# Shaping a nanobody against the ERDJ3B J domain

A small helical domain gives a binder little surface to bury. At this site, aromatic and aliphatic side chains lie among polar and charged ones, so a binder has to cover nonpolar surface while replacing the hydrogen bonds that neighbouring groups would otherwise make with water. The target is the J domain of the DnaJ protein ERDJ3B from Arabidopsis thaliana, and the binder is a nanobody. Every structure and change in binding here comes from computation, not experiment.

Target sequence: SYYDVLQVPKGASDEQIKRAYRKLALKYHPDKNQGNEEATRKFAEINNAYEVLSDEEKREIYNKYG

Starting nanobody: QLQLQESGPGLVKPSETLSLTCTVSGGSIRGPRYYWGWIRQPPGKGLEWIGHIDFLDITKYNPSLENRVTISVDTSKNQFSLKLSSVTAADTAVYYCARGDYYASSGRRFDVRGQGTLVTVSS

In silico complex, binder last:
Amino acid sequence: SYYDVLQVPKGASDEQIKRAYRKLALKYHPDKNQGNEEATRKFAEINNAYEVLSDEEKREIYNKYG
Amino acid sequence: QLQLQESGPGLVKPSETLSLTCTVSGGSIRGPRYYWGWIRQPPGKGLEWIGHIDFLDITKYNPSLENRVTISVDTSKNQFSLKLSSVTAADTAVYYCARGDYYASSGRRFDVRGQGTLVTVSS
């Protein structure tokens, strides 16, 4: 799930999601992980999760239909 | 359509600071996917990467220039900038601003580039 991707519980607040995202984005940042294709895939994965979970409407739709 | 436009003085005196701004239109400089950077082409030579910056303010600079380069972002104006200090005639070049895509698999550093602006370092 997107919650698992960001390592937060399903009931996480907007602030908890933002904080978790920034931590993971810095960890898997392509400039800090040059040549690591797995890190690049992780970076894209966490960005996709954050795009949905940081937007109230998108998050509600995701929670309802997955 | 995304467009990048360089602006700034075309003539800079030796030892001074070269300062350029890139205005981005048709897209936002915010967000995690893209990075924003500068390249240059001295007369008769190939393209040289200067550096880039992203939405987390993480910068990466060409090691040969890093002591003289600052790249910064002004998100309120949808602009990013280049400052290159202590210029010499060797810094005369066409300067391009550019966008790169962290998700691209092509191996290209940048996928969109401005038209370029000639900066001449001369007394």

Numbering runs sequentially along each chain, not by an antibody scheme. Target residues are always labelled as such, and all others belong to the binder.

The starting nanobody, our first lead, uses all three binding loops. In CDR1, Pro32 rests against target Asn47. In CDR2, His52 and Asp54 hydrogen-bond to target Asp31 and His29, respectively; Phe55 meets target Tyr21, Ile58 covers target Leu26 and His29, and Lys60 lies against target Asp31. In CDR3, Tyr102 hydrogen-bonds to target His29 and packs against target His29, Pro30 and Phe43, while Tyr103 touches target Ala44 and hydrogen-bonds to target Asn47.

## Design 1

Pro32Tyr + His52Ser + Asp54His is predicted to be strongly deleterious. No reliable binding arrangement emerges, so the new contacts are unknown. Both CDR2 side chains that hydrogen-bond to the target are replaced together, a plausible cause, although the added bulk at position 32 may contribute.

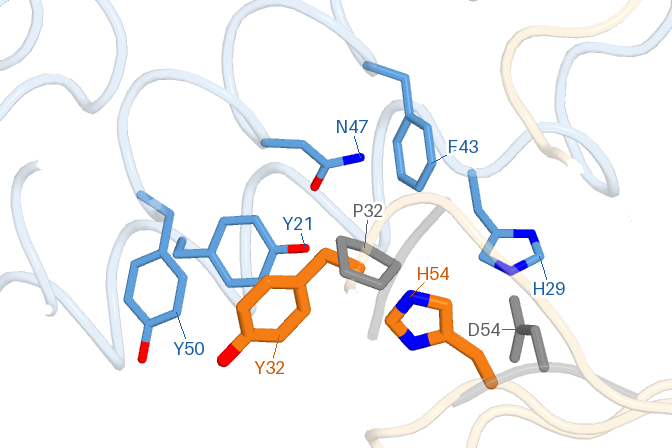
Pro32Tyr and Asp54His near target Tyr21, His29 and Asn47, with old side chains gray, new ones orange and target residues blue. Only one of the repeated predictions is pictured each time, with dashes for its possible hydrogen bonds; the text goes by what most predictions agree on, which may be fewer bonds.

## Design 2

With Pro32Val + His52Asp + Phe55Leu + Lys60Thr, predicted binding is greatly reduced. The model cannot place this nanobody with confidence. Target Asp31 would face a carboxylate in place of its histidine partner and lose a neighbouring positive charge, so repulsion is one likely factor.

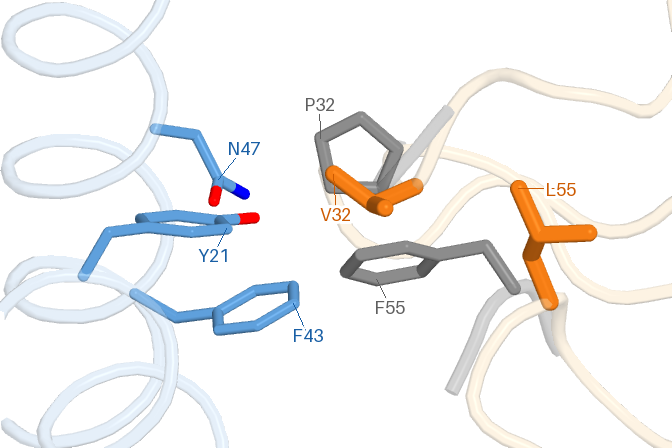
Pro32Val and Phe55Leu, overlaid on the lead's pose, near target Tyr21, Phe43 and Asn47.

## Design 3

Pro32Phe underperforms the current lead in silico. Where proline meets only target Asn47, phenylalanine also reaches target Tyr21, Tyr50 and Glu51 and adds a backbone hydrogen bond with target Asn47. These extra contacts do not explain the loss; a larger footprint need not mean a better fit.

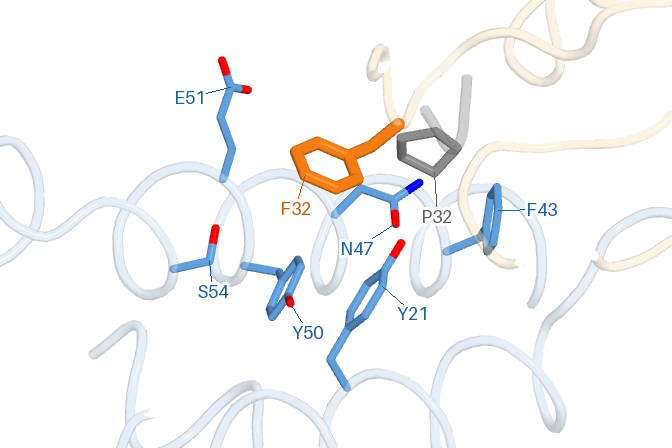
Pro32Phe beside target Tyr21, Asn47, Tyr50 and Glu51.

## Design 4

Pro32Leu + Phe55Ile + Ile58Val + Lys60Ile is predicted to be roughly neutral, and the starting nanobody remains the lead. Leu32 adds packing against target Tyr21 and Tyr50 and a backbone hydrogen bond with target Asn47. Ile55 makes no lasting contact, Val58 lets go of target Leu26, and Ile60 still touches target Asp31. Gains and losses may cancel.

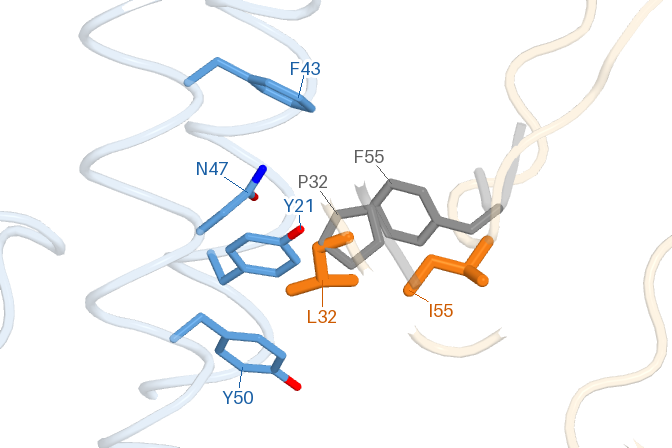
Pro32Leu and Phe55Ile with target Tyr21, Phe43, Asn47 and Tyr50.

## Design 5

Pro32Lys + Leu56Phe + Tyr103Phe is far less likely to bind, by the model, which finds no dependable complex. Leu56 only grazes target Arg22, Ala25, Leu26 and His29, and a ring may not fit there. Phe103 lacks the hydroxyl that could bond to target Asn47, and Lys32 brings a new charge. Any of these could be responsible.

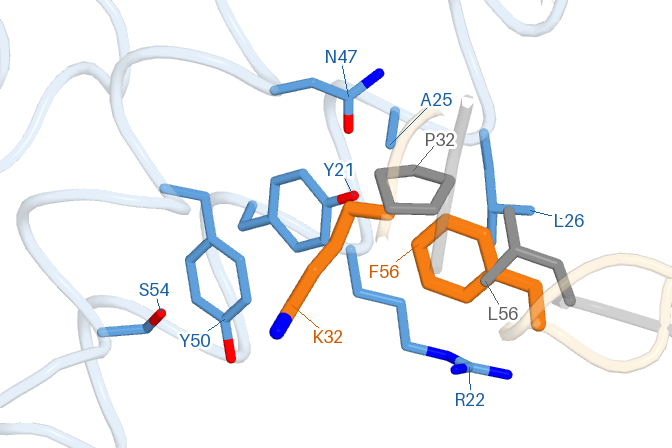
Leu56Phe and Pro32Lys near target Arg22, Ala25, Leu26 and Asn47.

## Design 6

Phe55Trp + Tyr102Met + Tyr103Val is predicted to be beneficial and becomes the current lead. Trp55, whose indole offers a broad face and an NH donor, hydrogen-bonds to target Tyr21 and extends its packing to target Phe43. Met102 keeps tyrosine's packing partners without its hydrogen bond. Val103 also gives up a hydrogen bond, but touches target Phe43, Ala44 and Asn47.

Elsewhere, Pro32 moves from target Asn47 to target Tyr21 and Tyr50, and Ser106 in CDR3 meets target Pro30. Fuller burial of target Phe43 may explain the gain, but the three replacements share the credit.

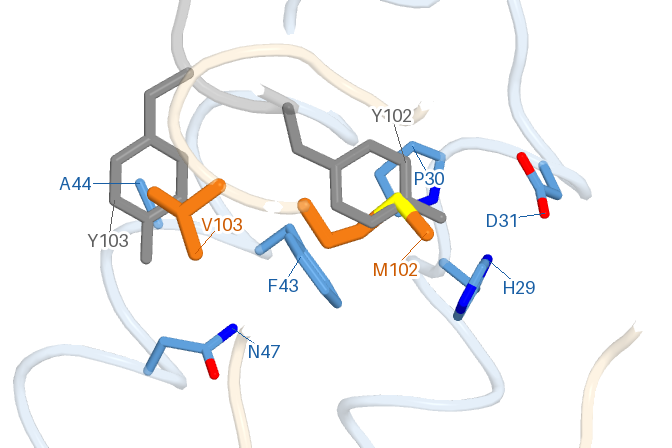
Tyr102Met and Tyr103Val against target His29, Pro30, Phe43 and Asn47.

## Design 7

The predicted effect of Trp55Ile + Ile58Val + Lys60Ile + Val103Tyr is negative. Ile55 again has no steady partner, and Tyr103 touches only target Ala44, so both positions release target Phe43. The nanobody shifts, bringing Val58 to target Arg22, Ile60 to target His29 as well as Asp31, and Pro32 back to target Asn47. Losing the indole may remove an anchor.

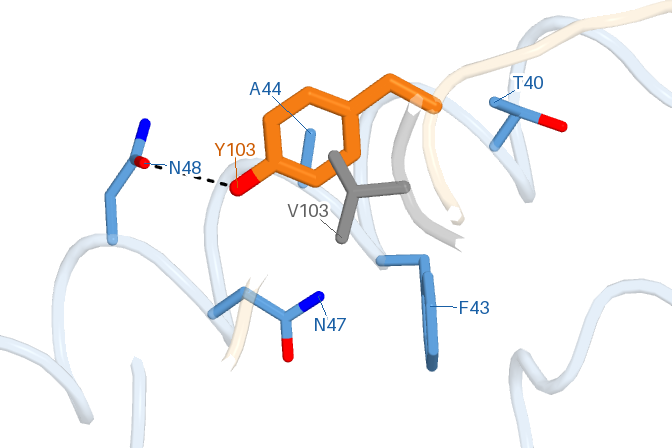
Val103Tyr near target Phe43, Ala44 and Asn47.

## Design 8

Pro32Trp + Ile58Ser + Ser106Met underperforms by a wide margin in silico and yields no trustworthy pose. In the current lead, Ile58 lies against target Leu26, His29 and Lys32, surface that a small polar serine would cover poorly. The two larger side chains could also crowd the interface.

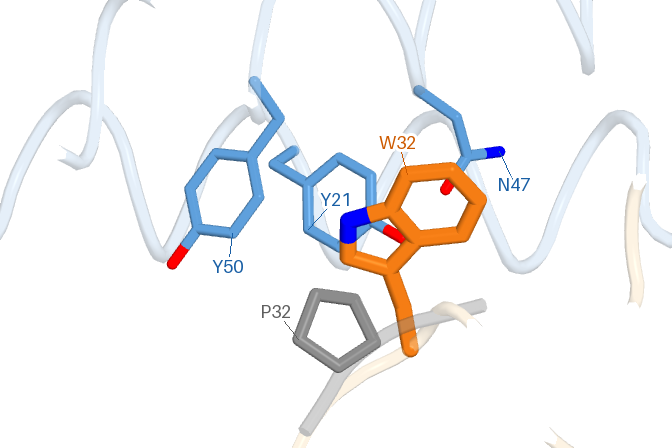
Pro32Trp, superimposed on the lead's pose, beside target Tyr21, Asn47 and Tyr50.

## Design 9

Met102Tyr alone sharply reduces predicted binding. Tyrosine touches the same target residues as methionine, His29, Pro30 and Phe43, without recovering its original hydrogen bond. Meanwhile, Val103 loses target Phe43 and Asn47, and Ser106 loses target Pro30. Flexible methionine may let this version of CDR3 settle where a rigid ring does not.

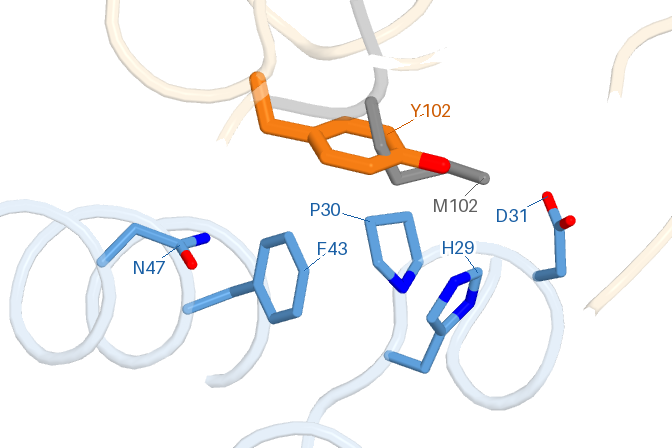
Met102Tyr among target His29, Pro30, Phe43 and Asn47.

## Design 10

Pro32Leu + Ile58Val + Met102Tyr + Arg109Glu is less likely to bind than the current lead, by the model. Tyr102 and Val103 both lose target Phe43, and Val103 also leaves target Ala44. Leu32 keeps only target Tyr50, Val58 keeps only target His29, and Leu56 trades packing on target Arg22 for a backbone hydrogen bond. Position 109 has no stable contact before or after, so loosened packing at 102 and 103 seems the likelier cause.

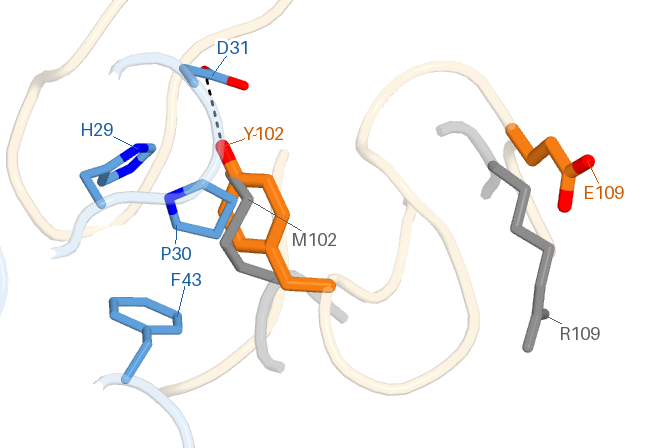
Met102Tyr and Arg109Glu, shown with target His29, Pro30, Asp31 and Phe43.

## Design 11

For His52Tyr + Trp55Phe + Ile58Asp, the predicted effect is strongly negative. With no credible complex to inspect, we can reason only from the old contacts. The hydrogen-bond partners of target Asp31 and Tyr21 are both replaced, and Asp58 would put a charge against nonpolar target Leu26.

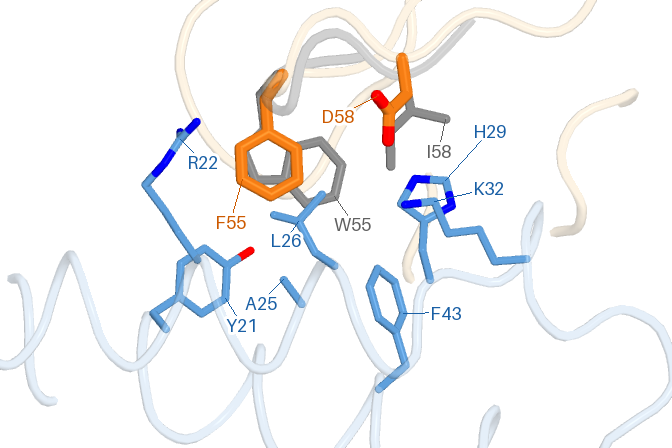
Ile58Asp and Trp55Phe, overlaid on the lead's pose, near target Tyr21, Leu26, His29 and Phe43.

## Design 12

Ile58Glu + Lys60Tyr + Met102Lys is predicted to be highly deleterious, and its placement is uncertain. Two nonpolar packing residues become charged. Lysine resembles methionine in length and flexibility, but burying its ammonium group against target Pro30 and Phe43 would probably be costly.

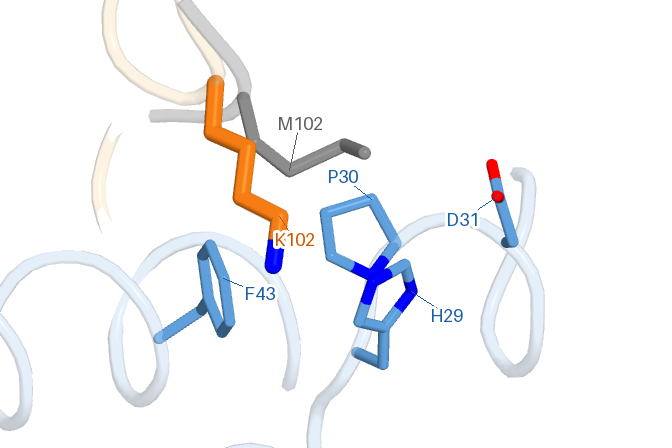
Met102Lys, set onto the lead's pose, beside target His29, Pro30 and Phe43.

## Design 13

Predicted binding is improved by Ile58Val, which is carried forward into the current lead. Valine, one carbon smaller, keeps target His29 and Lys32 and gives up target Leu26. That loss does not itself explain a gain, though the shorter side chain may fit with less strain. In designs 4, 7 and 10, accompanying replacements may have masked this benefit.

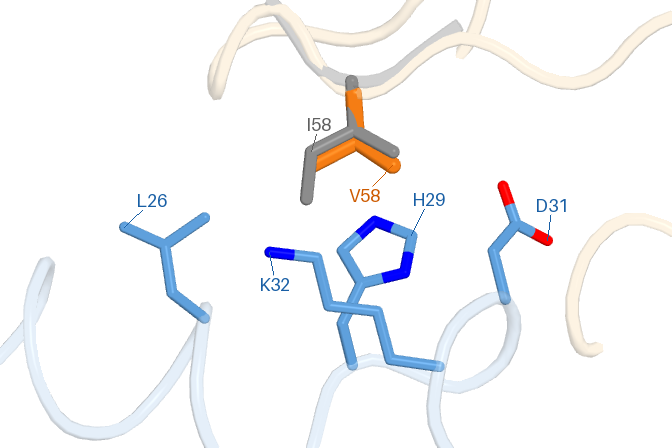
Ile58Val near target Leu26, His29 and Lys32.

## Design 14

His52Arg + Asp54Tyr + Ser106Ala is much less likely to bind, by the model, and no convincing pose is found. Bulky residues displace the compact partners of target Asp31 and His29, while Ser106, beside target Pro30, loses its hydroxyl. As in design 1, the result suggests that positions 52 and 54 need a precise polar geometry.

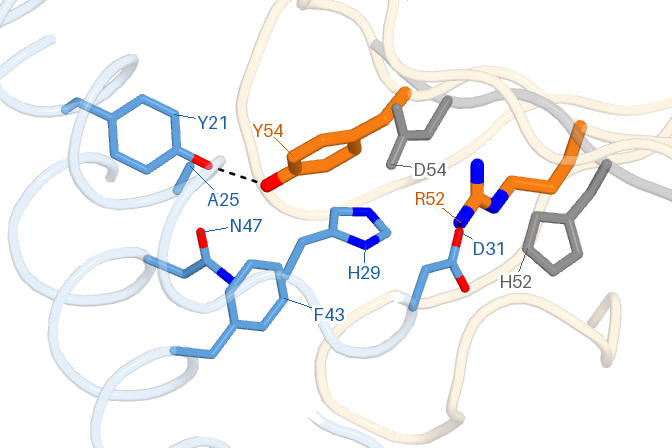
Asp54Tyr and His52Arg with target Tyr21, His29 and Asp31.

## Design 15

Pro32Leu leaves predicted binding essentially unchanged, so the current lead keeps proline. Leucine retains target Tyr50 but not target Tyr21, and Val58 slips away from target Lys32. Those contacts appear dispensable here, and position 32 evidently tolerates a medium aliphatic side chain.

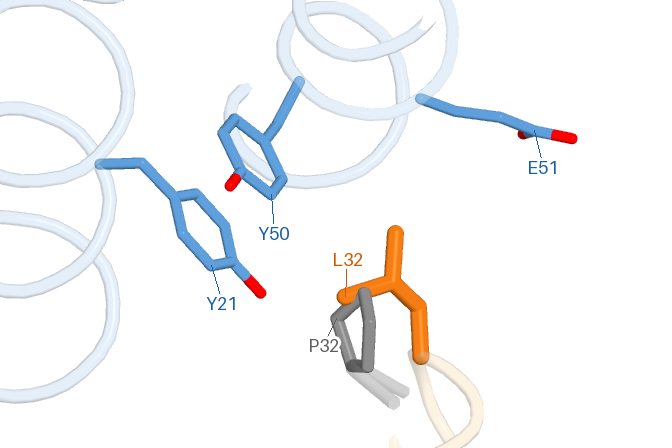
Pro32Leu beside target Tyr21, Tyr50 and Glu51.

## Design 16

Met102Tyr, now alongside Val58, is predicted to be strongly deleterious. Tyr102 exchanges packing on target His29 for a hydrogen bond and keeps target Pro30 and Phe43. However, His52 loses its bond to target Asp31, Val58 leaves target Lys32, and Val103 again loses target Phe43. One new hydrogen bond apparently cannot pay for the disturbance around it.

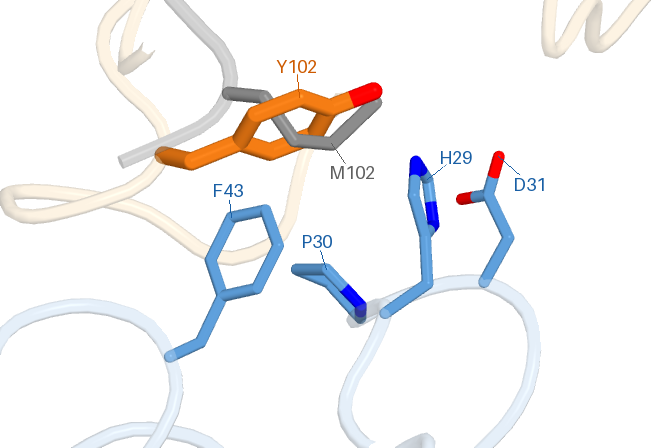
Met102Tyr with target His29, Pro30, Asp31 and Phe43.

## Design 17

Pro32Phe + Trp55Phe + Val58Ile greatly underperforms in silico. Phe32 spreads over the same four target residues as in design 3, and Ile58 regains target Leu26 while losing target Lys32. Phe55 touches target Tyr21 but cannot hydrogen-bond to it. Neither Phe55 nor Val103 reaches target Phe43, and Ser106 leaves target Pro30. Contacts at the edge seem a poor substitute for central packing.

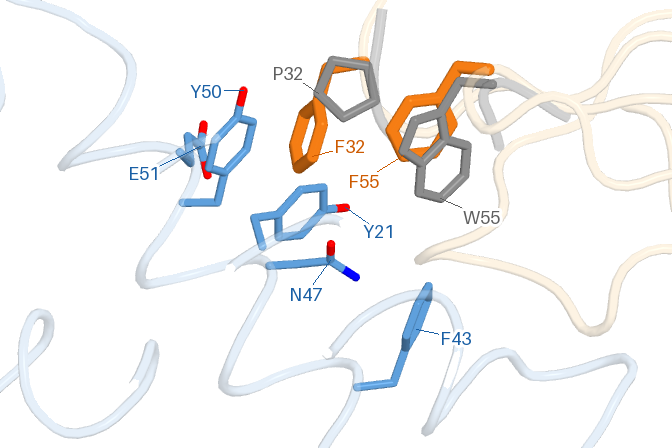
Pro32Phe and Trp55Phe near target Tyr21, Phe43 and Tyr50.

## Design 18

With Met102Thr, predicted binding is greatly reduced, and the model settles on no reliable complex. Threonine is short, polar and branched near the backbone. It probably cannot span target His29, Pro30 and Phe43 as methionine and tyrosine can.

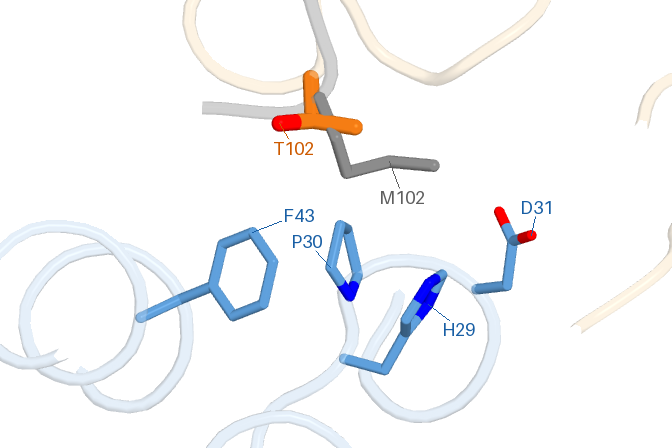
Met102Thr, overlaid on the lead's pose, near target His29, Pro30 and Phe43.

## Design 19

Pro32Leu + Lys60Leu + Met102Tyr + Val103Tyr outperforms the current lead in silico and takes its place. Tyr102 keeps methionine's packing partners and hydrogen-bonds to both target His29 and Asp31. Tyr103 covers target Phe43 and Ala44 and hydrogen-bonds to target Asn47. Leu32 moves to target Asn47 and Glu51, and Leu60 stays against target Asp31, while Val58 loses target Lys32 and Ser106 loses target Pro30.

Tyr102 fares poorly beside Val103 in designs 9, 10 and 16, where valine always loses target Phe43. The longer Tyr103 reaches it here, suggesting that the two positions work as a pair, although their effect is not isolated from that of the two leucines.

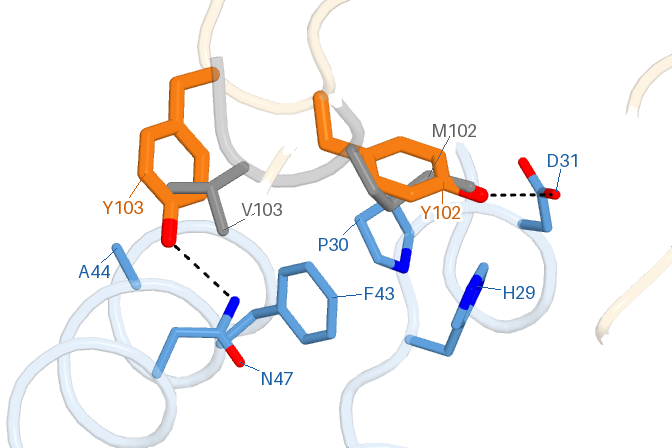
Met102Tyr and Val103Tyr against target His29, Asp31, Phe43 and Asn47.

## What the target asks of a binder

Design 19 is the best overall, with predicted binding far better than at the start and an interface modelled with moderate confidence. Its net changes are Pro32Leu + Phe55Trp + Ile58Val + Lys60Leu.

Final nanobody: QLQLQESGPGLVKPSETLSLTCTVSGGSIRGLRYYWGWIRQPPGKGLEWIGHIDWLDVTLYNPSLENRVTISVDTSKNQFSLKLSSVTAADTAVYYCARGDYYASSGRRFDVRGQGTLVTVSS

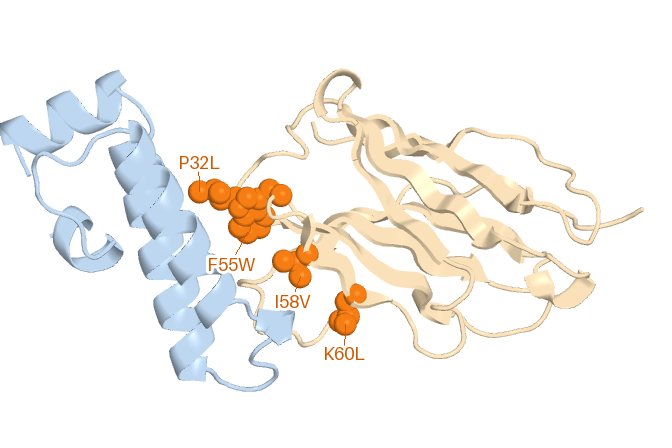
The final complex, with the target pale blue, the binder pale orange and side chains that differ from the start as orange spheres.

The predictions favor polar partners for target His29 and Asp31, combined with close packing around target Phe43. His52 and Asp54 supply hydrogen bonds, and every design replacing either fares far worse, though neither is changed alone. Trp55 links target Tyr21 and Phe43, which the smaller phenylalanine and isoleucine do not. Position 102 appears to need a long, uncharged side chain matched to its neighbour: methionine with Val103, or tyrosine with Tyr103.

Around this core, the model favors modest aliphatic residues: valine over isoleucine at 58, Leu56 retained against target Ala25 and Leu26, and leucine tolerated at 32 and 60. It disfavors aromatic rings at 32, threonine at 102, and Tyr102 beside Val103. On the weaker evidence of combined replacements, it also disfavors polar or acidic residues at 58 and a charge at 102.